Student: The target is a diguanylate cyclase from Acinetobacter, possibly a single domain of it: MANQSSLAVYMIDVDYFKNYNDYYGHLKGDYILKTLVQTIQQILPENGFLARYGGEEFAVLLADISWQEAKAFAEQLCEVIRQLNLEHANRGDDKTWISIGVGAAIMDAEHIYKNVDRLLKTADQQLYQAKILHDSACIK

The starting nanobody, numbered sequentially along its chain, is: QVQLQESGGGLVQAGGSLRLSCAASGSVVSTSIVTWYRQAPGKQREWVATMFSSGSTAYASSVEGRFTLSRDNAKNTVYLQMNSLKPEDTAVYYCNLYIRGTQYWGQGTQVTVSS

The two are predicted to dock like this:
């Protein structure tokens, strides 16, 4: 089996989360993060892993996934959080609900990385772009 | 509780077409993520296509250009139009509906493509 494995990494961050904590307090912010974890776990494929990366960021790792499916999953992450309709009254824009940015990268036969740290860095760069757009996913 | 019923499977010759239906109880399809999966005997279940609540769609590369998702909100049904069928498409096809933190699965419908 040539080129039998792939690994997609998703870096996830809440849009305007500092603004949320400033308005609602950190205990309420922690509740939001817990709710996001529970929601993401519900859609996580059997071979997927969800981990807290840093104090306020999440990472999802999916193995054995195609580029097209990896892209669809990044969009699904944004939609399942959007569906929660959780109030965020202190955004920096004209919206009033919790949303996330998703930055993703896939390592496969066509996307070669030296190690997982380089893959994570690429996903983080994609997250930076997604956070500018808000309620969006960027994948490379 | 949402109930899902898949239908439209059957036996078809290679090159033929089938239209699968995933009918949901209640008016939930327009606000849901609907995904088709398939599983051939002895193989892992694989993703086929997803329709998001916006109506945008995504397809596995093995089916893109041949399969098309659509929905009828009045009938609360999502369709998978399968054209140019190949023996490799033989599988049980499952519909999954996600809404508001919950996933619902149908029982599956068999598609068999003969050469």

Tutor: Every structure and effect on binding here comes from computation, so each is a plausible estimate and not a measurement.

Student: The first variant puts aspartate in place of the binder's Phe52, glycine in place of Ser53 and valine in place of Tyr59, all in CDR2. What happens?

Tutor: Phe52 lies against the target's Ala72, Glu75, Gln76 and Glu79, Ser53 hydrogen-bonds to that Glu79, and Tyr59 grazes the target's Gln68. The variant is predicted to bind far worse, with no reliable pose. Trading a ring for a negative charge beside glutamates is a plausible cause, though the replacements can't be separated.

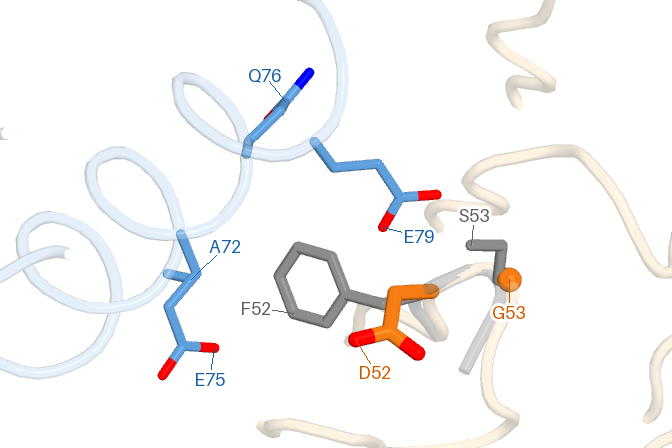
Aspartate for Phe52 and glycine for Ser53 near the target's Glu75 and Glu79, with old side chains gray, new ones orange and target residues blue. Here and below, any dashes link polar atoms that lie close in one sampled model; a bond that most other predictions lack is treated as absent in the text.

Student: What about tyrosine in place of Arg100, in CDR3?

Tutor: Arg100 makes a backbone hydrogen bond to the target's Gln83. The calculation strongly disfavors this variant and finds no convincing placement for it. Tyrosine has the same backbone, so that contact doesn't explain the result. The starting design remains the reference.

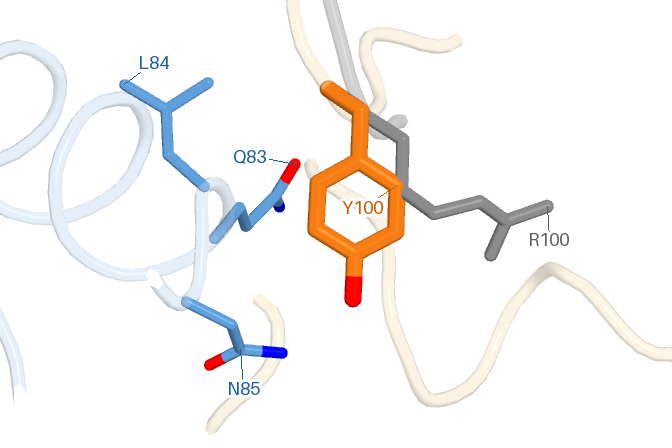
Tyrosine for Arg100 beside the target's Gln83, Leu84 and Asn85.

Student: And isoleucine in place of Thr31, tyrosine in place of Ala58 and phenylalanine in place of Tyr98?

Tutor: Thr31, in CDR1, has a backbone hydrogen bond to the target's Gln83. Ala58, in CDR2, just brushes the target's Ala72, and Tyr98, in CDR3, rests on its Ile43, Val80 and Gln83. This variant is expected to be a stronger binder and becomes the reference.

Tyr58 spreads over the target's Lys71, Ala72 and Glu75, hydrogen-bonding to the glutamate, as the binder's Ser56 now does too. Phe98 stays on the target's nonpolar Ile43 and Val80, while Ile31 has no lasting contact. The added ring may cover helix surface that alanine couldn't reach, but the credit belongs to the set.

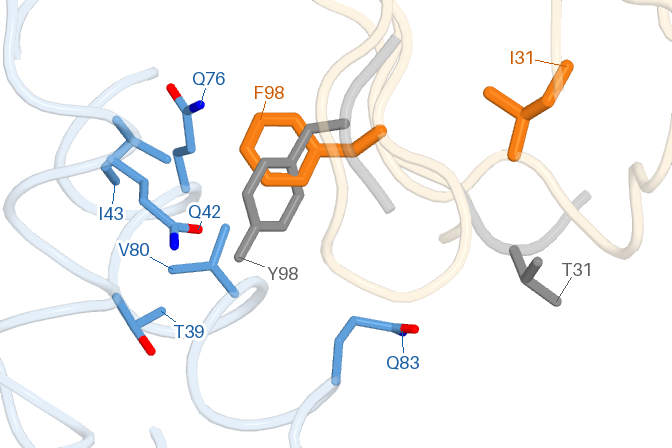
Phenylalanine for Tyr98 and isoleucine for Thr31, with the target's Ile43, Val80 and Gln83.

Student: How about arginine in place of Ser54, asparagine in place of Ser56 and valine in place of Tyr58?

Tutor: All face the target's Glu75: Ser54 skims it, while Ser56 and Tyr58 hydrogen-bond to it. The variant is predicted to bind much more weakly, and its pose is uncertain. Losing the ring or crowding the loop could be responsible.

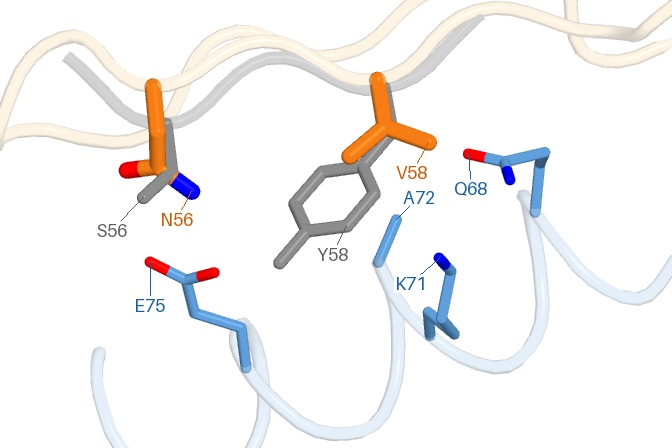
Valine for Tyr58 and asparagine for Ser56 near the target's Lys71, Ala72 and Glu75.

Student: What does isoleucine in place of Val29 do?

Tutor: Val29, in CDR1, has no consistent contact with the target. Predicted binding is about the same, so the reference keeps valine. Isoleucine doesn't engage the target either, which probably leaves its extra carbon with little to do.

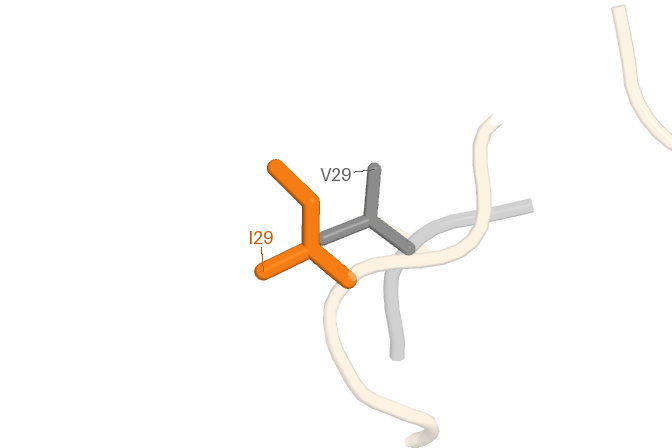
Isoleucine for Val29, with no target residue close enough to show.

Student: Suppose we have leucine in place of Phe52, asparagine in place of Ser54 and leucine in place of Gln103?

Tutor: Phe52 covers the target's helix from Ala72 to Glu79, Ser54 grazes its Glu75, and Gln103, in CDR3, hydrogen-bonds to the backbone of its Gln42. A much weaker binder is expected.

Leu52 reaches only the target's Glu75, Asn54 makes no steady contact, and the binder's Ser56 and Tyr58 lose their hydrogen bonds to that glutamate. Leu103 still meets the target's Gln42, through packing and a backbone hydrogen bond. The shrunken coverage suggests that position 52 needs a broad ring, though it doesn't change alone.

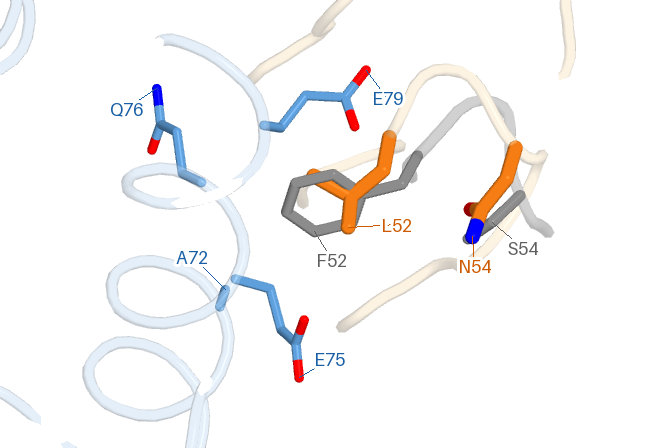
Leucine for Phe52 and asparagine for Ser54 by the target's Ala72, Glu75, Gln76 and Glu79.

Student: What of glutamate in place of Ile31, alanine in place of Ser32 and valine in place of Ile99?

Tutor: Of these binder residues only Ser32, in CDR1, has a steady contact, leaning on the target's Gln83. The variant is favored by the calculation, and all its replacements pass into the reference.

Glu31 makes a backbone hydrogen bond to the target's Gln83, Val99 brushes it, and Ala32 has no lasting contact. The binder's Phe98 and Arg100 also regain their hold on that glutamine, and Gly101 hydrogen-bonds to the target's Gln42, although Ser56 loses its bond to Glu75. With the new hydrogen bonds involving backbone, the loops may simply be better seated.

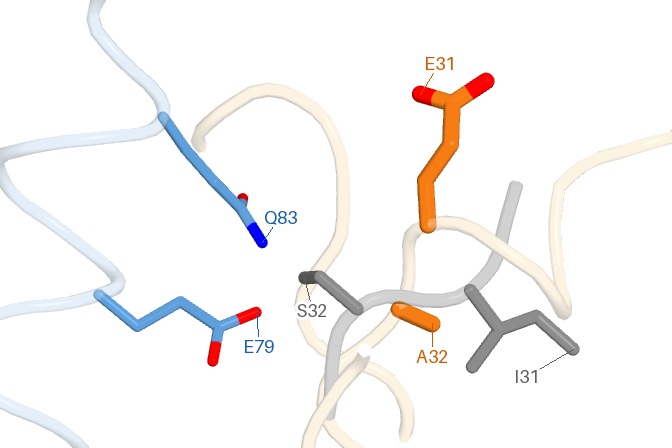
Alanine for Ser32 and glutamate for Ile31 near the target's Glu79 and Gln83.

Student: What happens with alanine in place of Tyr58?

Tutor: In the reference, Tyr58 sits on the target's Lys71 and Ala72 and hydrogen-bonds to its Glu75. The variant is predicted to bind worse. Ala58 only grazes the target's Ala72, and although the binder's Trp47 now packs there, that apparently doesn't compensate. This isolates position 58 and suggests that the tyrosine contributes in its own right.

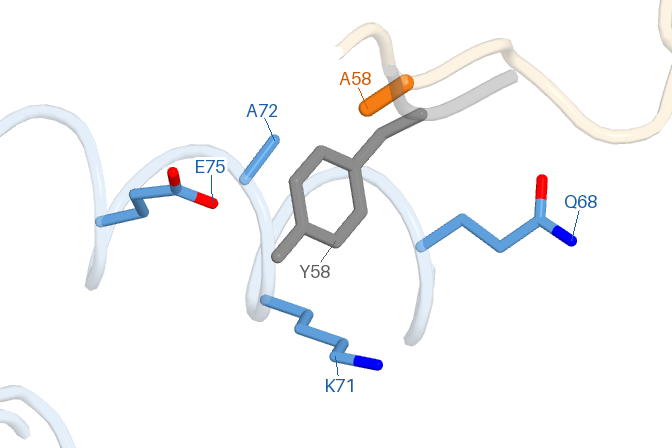
Alanine for Tyr58 opposite the target's Lys71, Ala72 and Glu75.

Student: And leucine in place of Ser56?

Tutor: Ser56 now only skims the target's Glu75. The calculation disfavors the variant by a wide margin. Leucine does pack on that glutamate, but the binder's Tyr58 loses its hydrogen bond there and Phe98 slips off the target's Gln83. A bulky, greasy group beside a carboxylate may shift the binder, so gaining a contact need not help.

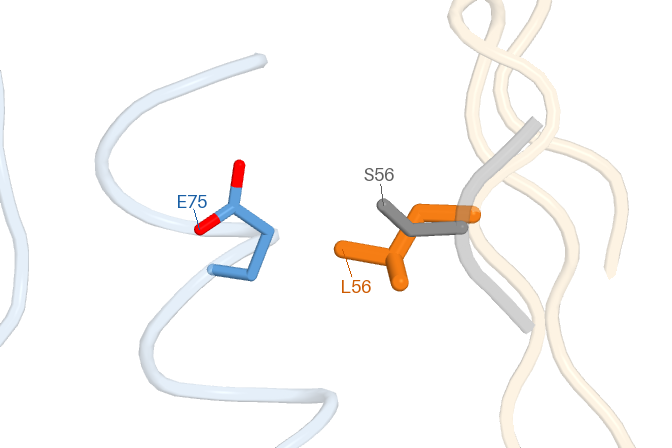
Leucine for Ser56 beside the target's Glu75.

Student: How about threonine in place of Ser56, histidine in place of Tyr58 and isoleucine in place of Val99?

Tutor: Ser56 and Tyr58 meet the target's Glu75, lightly and by a hydrogen bond respectively, and Val99 brushes its Gln83. This variant is expected to be a far weaker binder, without a dependable pose. The replacements look conservative, but histidine's shorter reach or threonine's branching may fit poorly here.

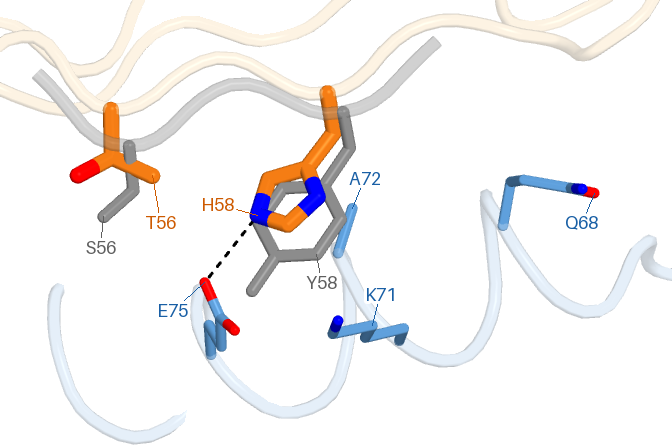
Histidine for Tyr58 and threonine for Ser56 near the target's Lys71, Ala72 and Glu75.

Student: What about arginine in place of Ser53, glutamate in place of Phe98 and serine in place of Arg100?

Tutor: Ser53 hydrogen-bonds to the target's Glu79, Phe98 covers its Ile43, Val80 and Gln83, and the backbone of Arg100 bonds to that Gln83. The variant is predicted to bind far more weakly, and it docks differently.

Arg53 now bonds to the backbone of the target's Glu46, Glu98 meets the target's Gln41 and Phe49, and Ser100 has no steady partner. Burying a charge on the original nonpolar patch would be costly, which may contribute to the move.

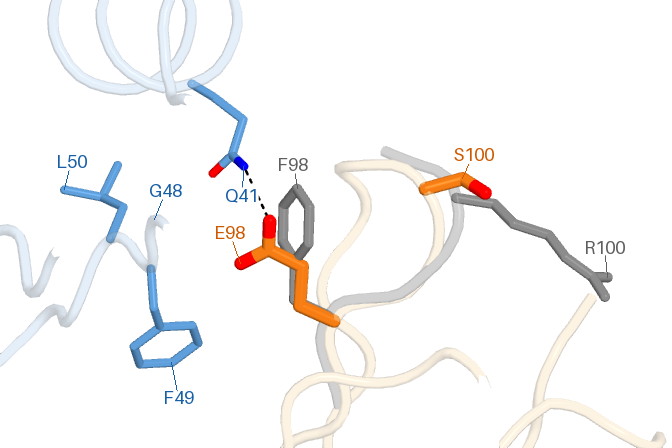
Glutamate for Phe98 and serine for Arg100 near the target's Gln41 and Phe49, with the old binder laid onto the variant's pose.

Student: And glycine in place of Ser54, isoleucine in place of Val99 and phenylalanine in place of Arg100?

Tutor: Ser54 and Val99 lightly touch the target's Glu75 and Gln83 respectively, and Arg100 has its backbone bond to the latter. The variant is heavily disfavored by the calculation, and no trustworthy pose emerges. An aromatic ring at position 100 is a suspect, given the tyrosine result, but the contacts don't say why.

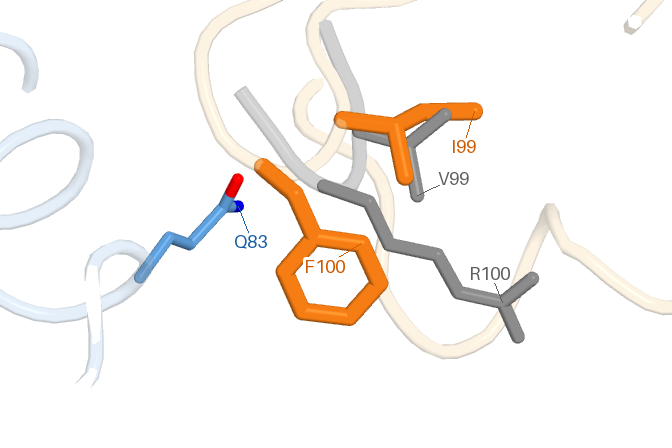
Phenylalanine for Arg100 and isoleucine for Val99 beside the target's Gln83.

Student: What does alanine in place of Ser53 do?

Tutor: The hydroxyl of Ser53 hydrogen-bonds to the target's Glu79. With alanine, the design is predicted to bind more weakly. Ala53 hardly reaches the glutamate, and the binder's Phe98 loses contact with the target's Gln83. Only the hydroxyl is removed, so its bond probably helps anchor CDR2.

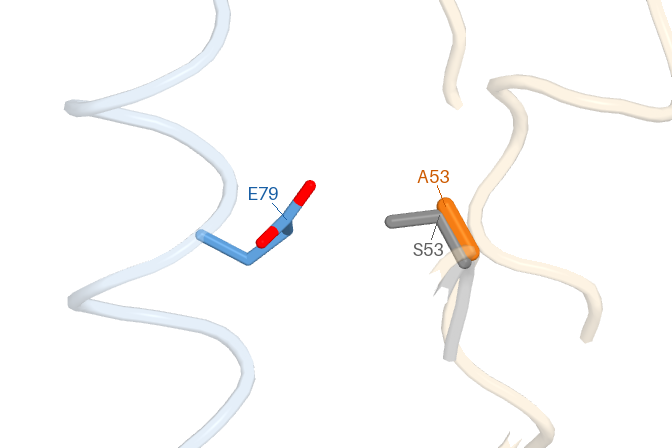
Alanine for Ser53 opposite the target's Glu79.

Student: And lysine in place of Ser53?

Tutor: That replaces the same hydroxyl facing the target's Glu79. The variant is expected to be a much weaker binder, with no settled pose. Lysine could in principle form a salt bridge, but it is probably too long for a spot that serine already spans.

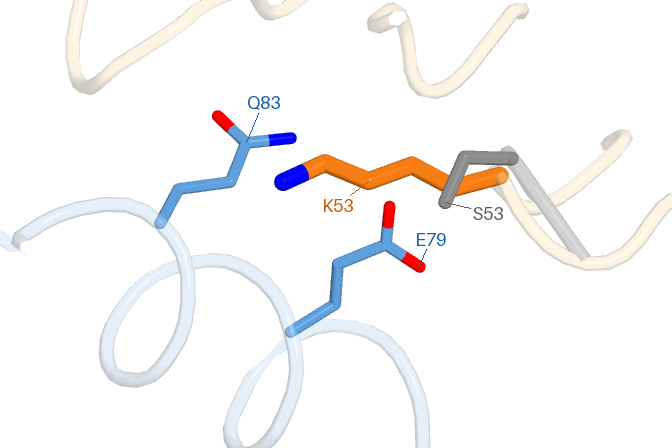
Lysine for Ser53 near the target's Glu79 and Gln83.

Student: What about leucine in place of Ile33, in CDR1?

Tutor: Ile33 rests against the target's Glu79. This variant is predicted to bind more tightly and becomes the reference.

Leu33 packs on both Gln76 and Glu79 of the target. The binder's Thr50 gains packing and a hydrogen bond with that Gln76, and Trp47 reaches the target's Ala72, while Phe52 leaves that alanine and Tyr58 loses its hydrogen bond to Glu75. Leucine branches farther from the backbone than isoleucine, which may let the surfaces nest more closely.

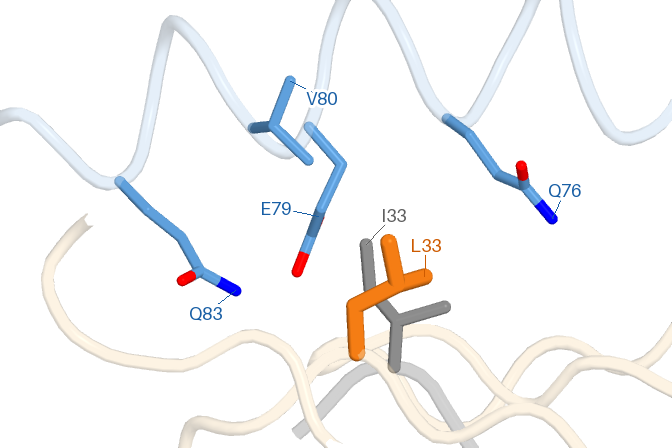
Leucine for Ile33 among the target's Gln76, Glu79, Val80 and Gln83.

Student: Which design comes out best overall?

Tutor: That last variant, which carries Glu31, Ala32, Leu33, Tyr58, Phe98 and Val99. It has a confidently modelled interface and is predicted to bind far better than the start. Its sequence is: QVQLQESGGGLVQAGGSLRLSCAASGSVVSEALVTWYRQAPGKQREWVATMFSSGSTYYASSVEGRFTLSRDNAKNTVYLQMNSLKPEDTAVYYCNLFVRGTQYWGQGTQVTVSS

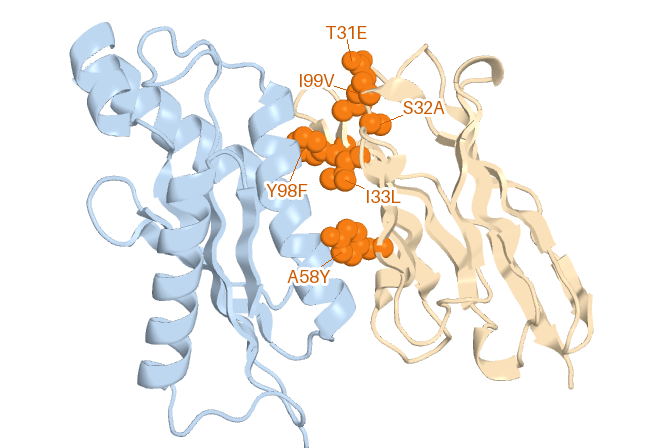
The final complex, with the target pale blue, the binder pale orange and side chains that differ from the start as orange spheres.

Student: So what does this target want from a binder?

Tutor: The predictions favor broad side chains lying along the target's helix from Gln68 to Gln83: the binder's framework Trp47, Tyr58, Phe52 and Leu33. Tyr58 probably matters for its packing, since the best design lacks its hydrogen bond. The binder's Phe98 supplies a nonpolar ring for the target's Ile43 and Val80, though its advantage over tyrosine is never isolated.

Around these, the predictions favor small hydroxyl groups, with the binder's Ser53 bonding to the target's Glu79 and Thr50 to its Gln76. They also favor loops whose backbones reach the target's Gln83, from binder positions 31, 98 and 100, and its Gln42, from 101 and 103.

In the binder, they argue against alanine at 53 or 58, lysine at 53, leucine at 56 and tyrosine in place of Arg100. Giving up the ring at 52 or putting a charge at 98 also looks unfavorable, though that evidence comes only from combined replacements.